Q: The target is a bacterial addiction module antidote protein of the HigA family.

Target sequence: MTINRNELSQLDFTDVADPAAPQQRPIHPGEILLEDFMKPLRLSASALAIALGVPAPRINDIVRERRAVTPGTALRLARYFGTSPEFWMGLQISYDLKIAAMAEAVALERISPIAA

Starting minibinder: PPKLSPLSVDLAVNFLKSEMDRLGVDEFDEASLDAALDLFVERYPDHASPESVESFRDKLRAAMARQ

Modelled complex:
């Protein structure tokens, strides 16, 4: 008995996912792109940039975690690698919120929630 | 019991696909699935643990058993 790539893509995992799962360290989308996509496929930043139709410095800056994945880049990554664009944007949103929350923790505590 | 976040589930699915690519295979049996998930937990300890990955593993095993 086996499971293949197509079956992994078609399964609905909502019943085994917890949206309230504990906080984890921020992971920049560039780390995922480099470690889980480019390295296993032996894909250089230059080669990926050509395939996506973007400048190589954009890919280099993303994998070095100096540049955000924009929606345009997310759509290109999604088409090339066969992910959803929401995968890349979700990683970016999660990273940005975690970084901002850490940086602004004291200021946020001073905000009183609107009460009934 | 702990479960993976929706982001960690997406990460796990893409990790399994990348492992298939690295190994040059199109599918996993139970043993290779278990090995790949052990690597996932080792690679991303901030996003998964042996405990939190169990329901995800069980769902994949159930899908494999339906063949």
């Amino acid at each position: 008995m086996t499971i293949n790539r197509n079956e992994l893509s078609q399964l609905d995992f909502t019943d085994v996912a917890d949206p309230a799962a504990p906080q984890q360290r921020p992971i920049h989308p560039g780390e995922i792109l480099l470690e889980d996509f480019m390295k296993p496929l032996r894909l250089s930043a230059s080669a990926l940039a050509i395939a996506l139709g973007v400048p190589a410095p954009r890919i280099n800056d993303i994998v070095r975690e100096r540049r955000a994945v924009t929606p345009g880049t997310a759509l290109r990554l999604a088409r090339y690698f066969g992910t959803s664009p929401e995968f890349w944007m979700g990683l970016q949103i999660s990273y940005d919120l975690k970084i901002a929350a850490m940086a602004e923790a004291v200021a946020l505590e001073r905000i009183s929630p609107i009460a009934a | 019991p702990p479960k993976l976040s929706p982001l960690s589930v997406d990460l796990a699915v893409n990790f399994l696909k990348s492992e298939m690519d690295r190994l040059g295979v199109d599918e996993f049996d139970e043993a290779s699935l278990d090995a790949a998930l052990d690597l996932f937990v080792e690679r991303y300890p901030d996003h998964a643990s042996p405990e939190s990955v169990e329901s995800f593993r069980d769902k994949l095993r159930a899908a494999m058993a339906r063949q």

A: Every structure and outcome here is a computed prediction, with no experiment to confirm it.

Q: Binder H47 hydrogen-bonds to target Q24 and touches I27, while binder M64 lies against target M1, T2 and I3. Is the H47Y/M64I mutant a stronger binder than the start?

A: Yes, it is predicted to be stronger, and becomes the template, the best design so far, on which new mutants are built. Y47 contacts target Q23, P26, I27 and L91, and I64 keeps methionine's partners. The larger ring may cover this partly hydrophobic patch better, though either replacement could be responsible.

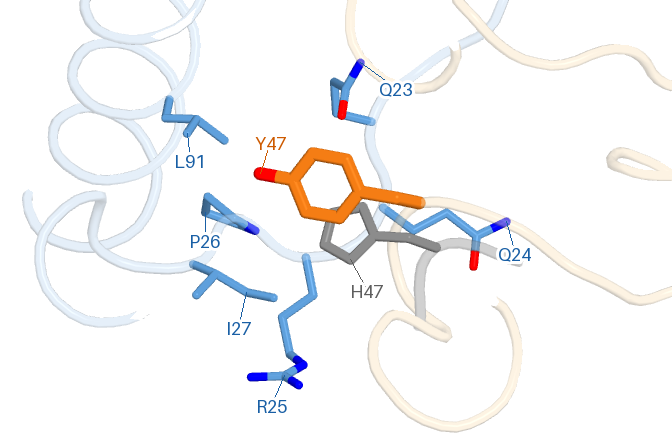
H47Y near target P26, I27 and L91, with the old side chain gray, the new one orange and target residues blue. Each close-up shows one of several predicted models, with close polar atoms joined by dashes; the description keeps to bonds found in a majority of the models.

Q: In the binder's first helix, K17 touches target R5 and L8 and hydrogen-bonds to S9; S18 touches target D36. Does K17L/S18A improve binding?

A: No, it is modelled as roughly neutral, so the template stays. Leucine keeps target R5 and L8 but loses S9, and alanine has no steady partner. The lost polar contacts may be worth little.

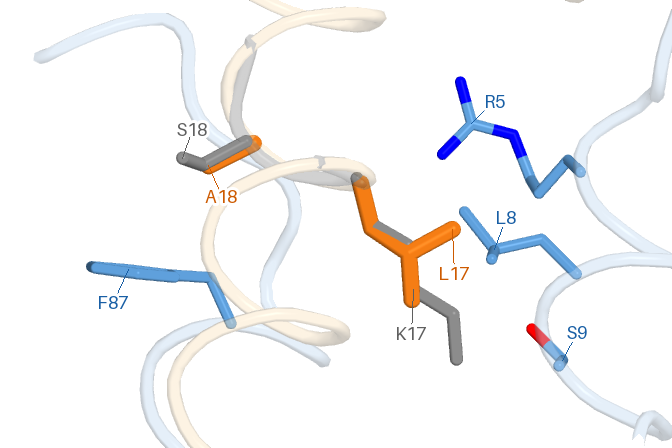
K17L/S18A near target R5, L8 and S9, with the old binder overlaid on the new pose.

Q: Binder L4 pairs backbones with target D18, L11 rests on target I32 and F87, and F56 on target F13. Is L4F/L11R/F56Y favourable or unfavourable?

A: Very unfavourable in the prediction, which finds no reliable binding arrangement. Burying arginine's charge against hydrophobic residues is a plausible cause, but there are no dependable contacts to check.

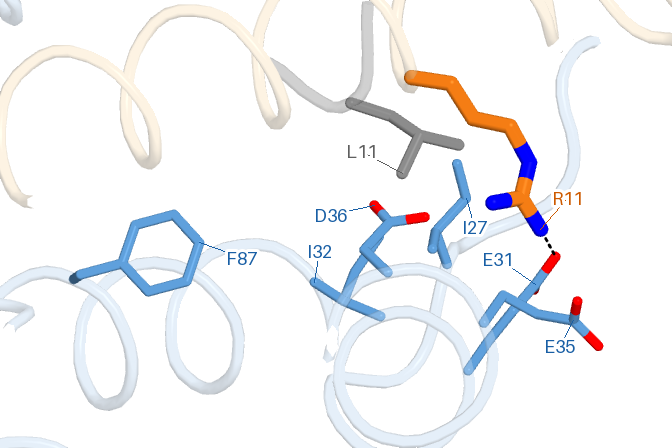
L11R near target I32, D36 and F87.

Q: Binder K3 bonds to the target's D15 backbone and touches V16; L7 sits against target G90 and L91. Tell me plainly whether K3R/L7E helps or harms.

A: Neither, really, as computed. R3 keeps lysine's contacts and adds target D18, while the glutamate reaches target K98. Pairing opposite charges may offset the lost leucine packing.

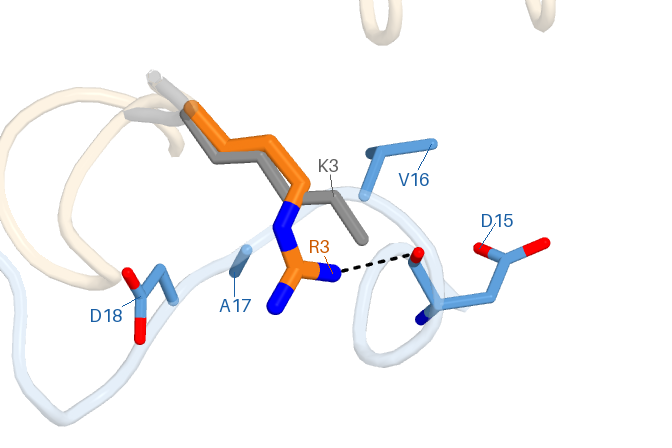
K3R near target D15, V16 and D18, with the old binder overlaid on the new pose.

Q: L7A/Y47H/I64M shortens that same leucine and undoes the replacements beside target I27 and I3. Would it bind more weakly or more strongly than the template?

A: Weaker, the prediction suggests. A7 and H47 each touch only target I27, and M64 keeps the same partners. Both lost contacts with target L91 may matter.

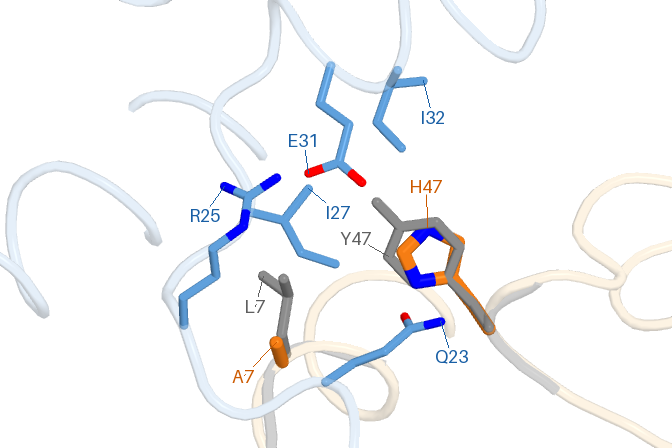
Y47H/L7A near target Q23, R25 and I27, with the old binder overlaid on the new pose.

Q: Binder E27 hydrogen-bonds to target T2, A63 grazes target I3 and L11, and Q67 bonds to target E7. Is E27S/A63F/Q67R stronger than the template?

A: No, it is predicted to be equivalent. F63 lies against target I3, E7 and L11, and R67 forms a salt bridge with target E7. S27 loses the hydrogen bond, so gains and losses may cancel.

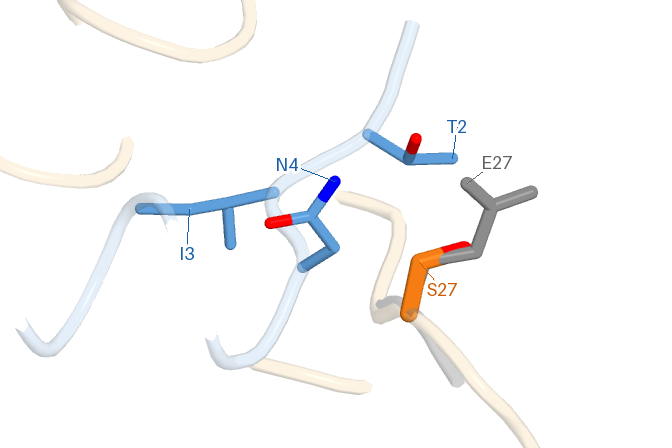
E27S near target T2, I3 and N4, with the old binder overlaid on the new pose.

Q: Binder L7 touches target G90 and L91, D21 salt-bridges to target R5 beside P40 and L41, and Q67 bonds to target E7. Does L7E/D21N/Q67N improve binding?

A: Yes, predicted binding improves, making this the template. Binder E7 bonds to target S94 and salt-bridges to K98. N21 hydrogen-bonds to target R5, and N67 to target E7 and the T2 backbone. Since L7E is neutral alongside K3R, the asparagines may matter, perhaps by removing a charge near hydrophobic residues and securing the binder's tail.

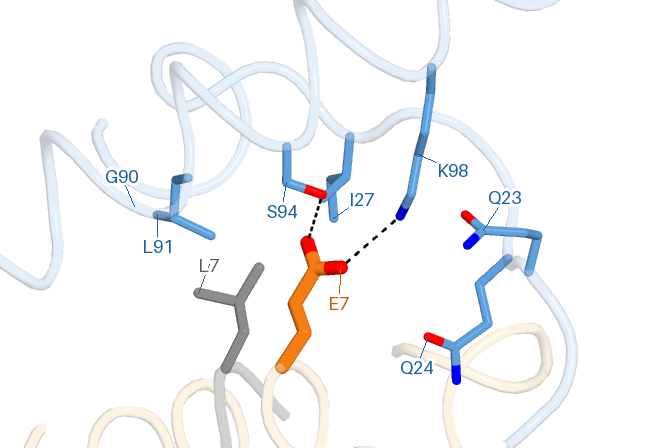
L7E near target L91, S94 and K98.

Q: Binder E7 now holds target S94 and K98, L4 pairs with target D18, and F15 skims target D36. Is L4R/E7I/F15N favourable or unfavourable?

A: Unfavourable, as modelled. R4 has no steady contact, the I7 backbone bonds to target Q24, and N15 just reaches target F87. Neighbouring residues change partners too, suggesting that the first helix shifts once its anchors go.

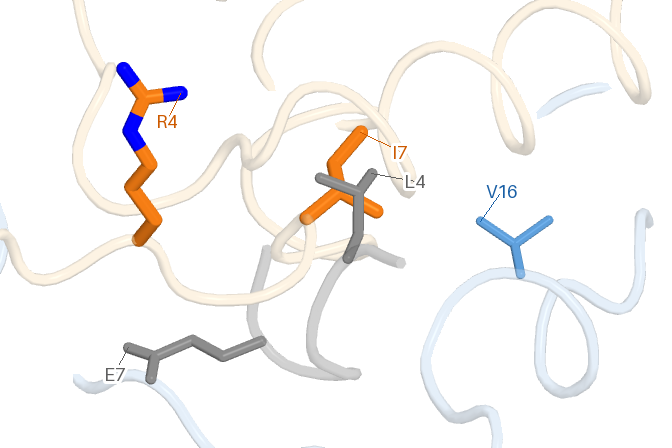
E7I/L4R with target V16, the old binder overlaid on the new pose.

Q: Binder D10 lies against target F87, while K17 contacts target R5, L8 and S9. Does D10R/K17L help or harm?

A: It helps in the prediction and becomes the template. R10 hydrogen-bonds to target S94, and L17 nestles among target R5, L8, T83 and F87. Leucine probably suits that aromatic ring better than aspartate does. K17L is neutral in its earlier pairing, so any benefit may depend on its surroundings.

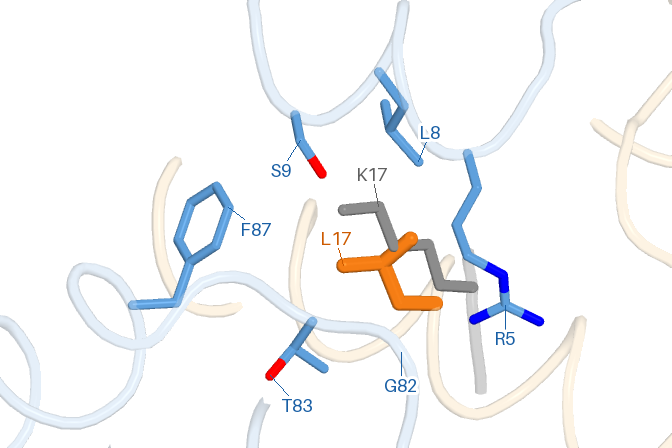
K17L near target R5, L8, T83 and F87.

Q: Binder S5 hydrogen-bonds to target Q24, L11 touches target I32, and F56 touches target F13. Would S5E/L11H/F56L be weaker or stronger?

A: Weaker is the expectation. E5 salt-bridges to target K98, H11 adds a bond to target D36, and L56 touches target F13 and V16. However, binder R43 loses two salt bridges, and the new polar contacts may not repay that or the reduced hydrophobic bulk.

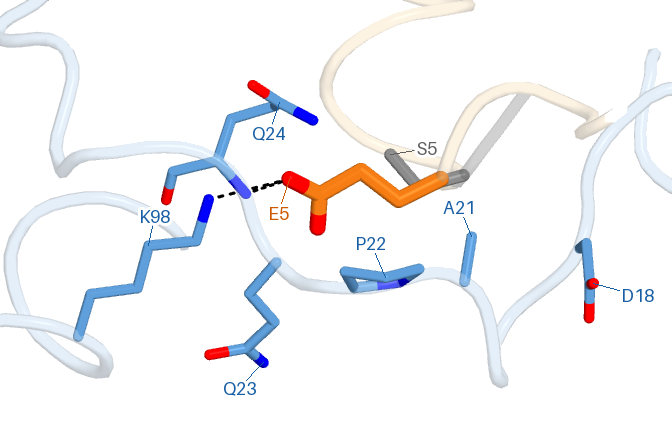
S5E near target Q23, Q24 and K98.

Q: Binder P6 rests on target A17, D18 and P19, and D46 salt-bridges to target R25. Is P6E/D46K a stronger binder?

A: No, it is predicted to be far weaker. E6 pairs with target K98 instead, and K46 only brushes target Q24. Losing proline's fit at the helix start and placing a positive charge near target R25 could both hurt.

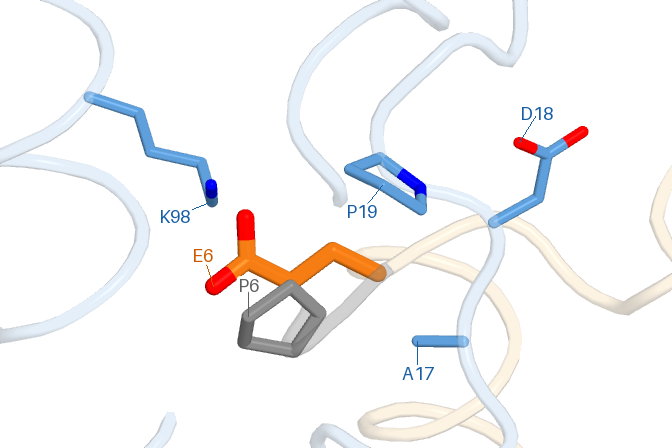
P6E with target A17, D18, P19 and K98.

Q: Binder R22 touches target P40, F28 pairs backbones with target I3, and D29 grazes target M1 and T2. Does R22P/F28W/D29G improve binding?

A: No, computed binding is much worse, with no trustworthy placement of the binder. Proline may break the first helix, and glycine may loosen the following loop.

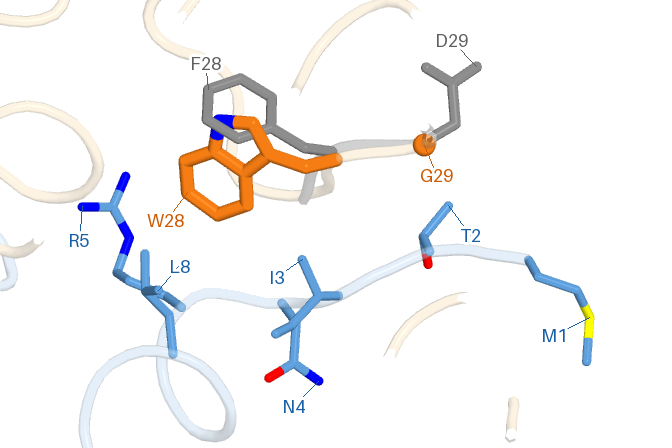
F28W/D29G near target M1, T2 and I3, with the mutant overlaid on the template's pose.

Q: Binder S18 touches target D36 and F37, S55 touches target V16, and A35 has no steady partner. State whether S18A/A35R/S55P is favourable or unfavourable.

A: Neither; the prediction looks neutral. The contacts are unchanged, suggesting that neither serine needs its hydroxyl and that position 35 lies outside the interface.

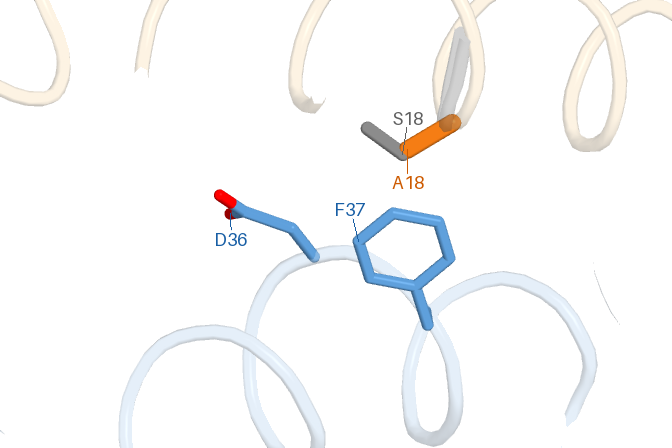
S18A near target D36 and F37.

Q: Binder F28 pairs with the target's I3 backbone, and N67 bonds to target T2 and E7. Does F28M/N67Q help or harm?

A: Neither, really, by the prediction. All those bonds persist, probably because methionine offers the same backbone and glutamine the same amide group.

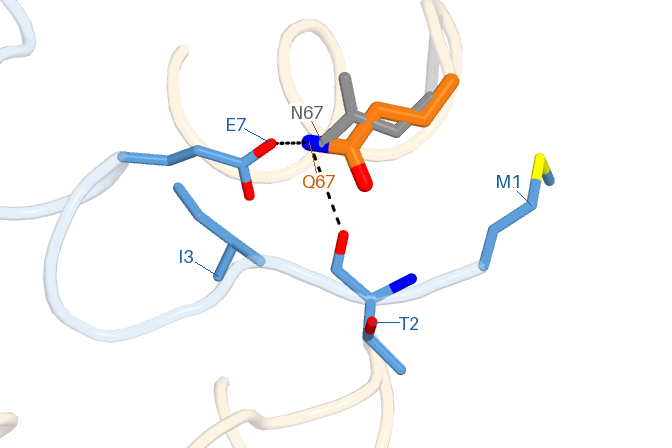
N67Q near target T2 and E7.

Q: Binder N21 hydrogen-bonds to target R5 and the F81 backbone; I64 covers target M1, T2 and I3. Would N21D/I64M be weaker or stronger?

A: Much weaker, as modelled. D21 salt-bridges to target R5 but loses F81, while M64 keeps the same partners. Aspartate cannot donate a hydrogen bond as asparagine does, which may explain the drop, although methionine could share the blame.

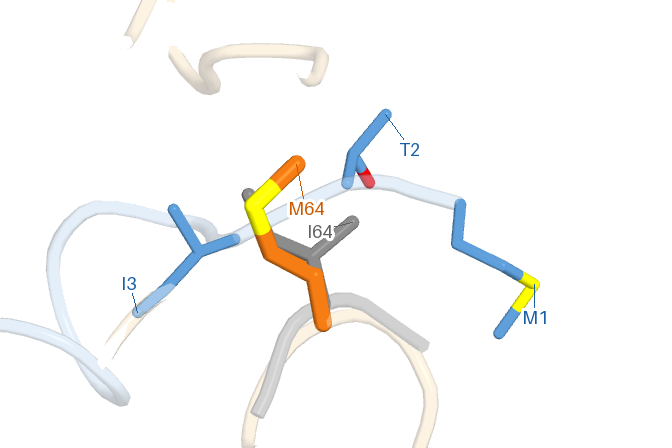
I64M near target M1, T2 and I3, with the old binder overlaid on the new pose.

Q: Binder S5 and S8 both hydrogen-bond to target Q24, and F28 pairs with target I3. Is S5V/S8H/F28D stronger than the template?

A: No, it is predicted to be far weaker, and no credible complex emerges. Removing both serines may release target Q24, and aspartate may unsettle a loop position that accepts hydrophobic phenylalanine or methionine.

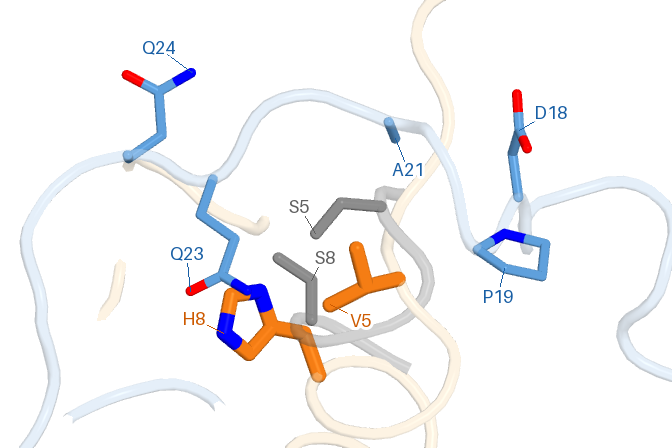
S5V/S8H near target A21, Q23 and Q24.

Q: Binder K3 contacts target D15 and V16, E30 has no steady partner, and A63 hardly reaches target I3 and L11. Does K3R/E30D/A63V improve binding?

A: Yes, computed binding improves, and this becomes the template. R3 keeps the bond to target D15 and trades V16 for D18; D30 still has no partner. V63 settles against target I3 and L11, plausibly filling a hydrophobic gap, though its effect is not isolated.

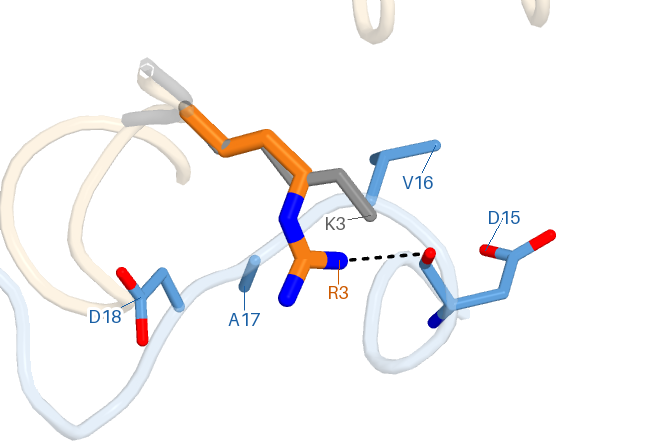
K3R near target D15, V16 and D18.

Q: Binder R3 holds target D15 and D18, and L60 in the third helix meets target L8 and F13. Is R3F/L60F favourable or unfavourable?

A: Strongly unfavourable in the prediction. F3 loses the hydrogen bond and makes only glancing contacts, while F60 adds target I3 and L11. The acidic target loop probably prefers a positive side chain, and the ring at 60 may cause crowding.

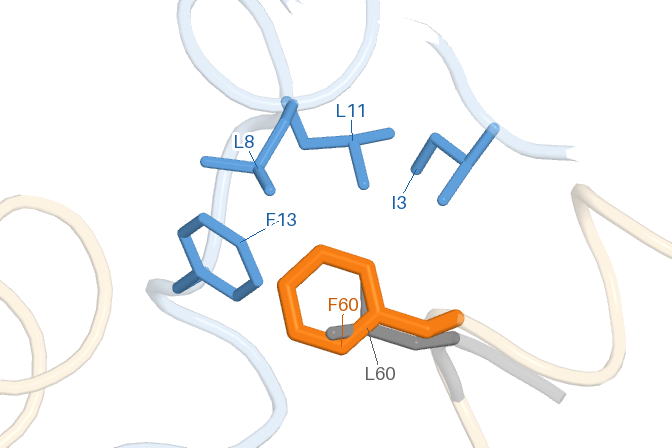
L60F near target I3, L8, L11 and F13.

Q: Binder S5 bonds to target Q24, and N21 to target R5 and F81. Would S5V/N21D be weaker or stronger?

A: It is expected to be far weaker. V5 touches target A21 instead, and D21 again salt-bridges to target R5 without holding F81. Both mutants containing N21D fare badly, which points to a need for the amide, though neither tests it alone.

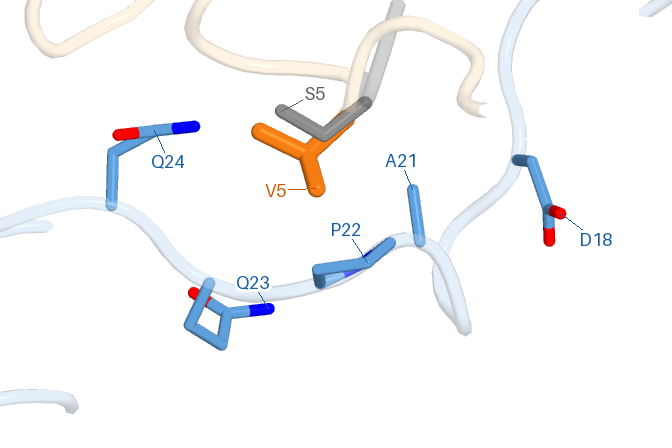
S5V near target A21, Q23 and Q24.

Q: Which design is best overall?

A: The one carrying K3R/L7E/D10R/K17L/D21N/E30D/H47Y/A63V/M64I/Q67N. It is predicted to bind far better than the start, with a confidently modelled interface.

Final sequence: PPRLSPESVRLAVNFLLSEMNRLGVDEFDDASLDAALDLFVERYPDYASPESVESFRDKLRAVIARN

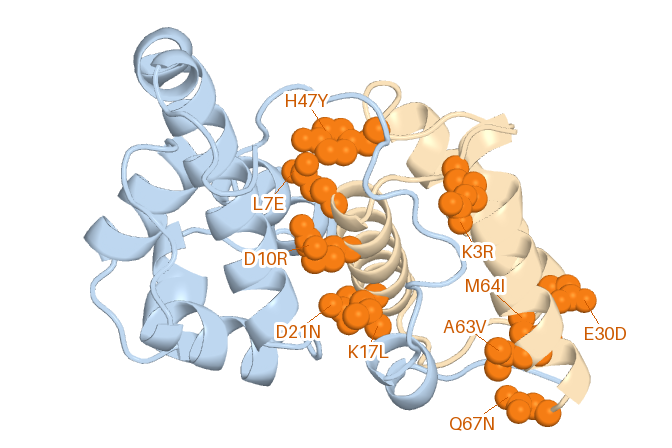
The final complex, with the target pale blue, the binder pale orange and side chains that differ from the start as orange spheres.

Q: What does this target want from a binder?

A: Since replacements come in groups, individual preferences are inferences. The predictions favour hydrophobic side chains along the first and third helices: binder L11 on target I32, L17 on target L8, F56 and L60 on target F13, and V63 and I64 around target I3. Binder P6 fits against target A17 to P19, Y47 covers target I27, and the backbones of L4 and F28 pair with target D18 and I3.

Around these, they favour matched polar groups: a positive residue at binder position 3 near target D15, serines at 5 and 8 for target Q24, arginine at 10 for target S94, acids at 7 and 46 for target K98 and R25, and asparagine at 21 for target R5 and F81. Binder positions 18, 35, 55 and 67 tolerate some change.

The predictions disfavour mutants that put polar or charged residues at binder positions 6, 11 or 28, reverse the charge at 46, add proline late in the first helix, or give up the hydrogen bonds at 3, 5 and 21, even in exchange for extra packing or a salt bridge.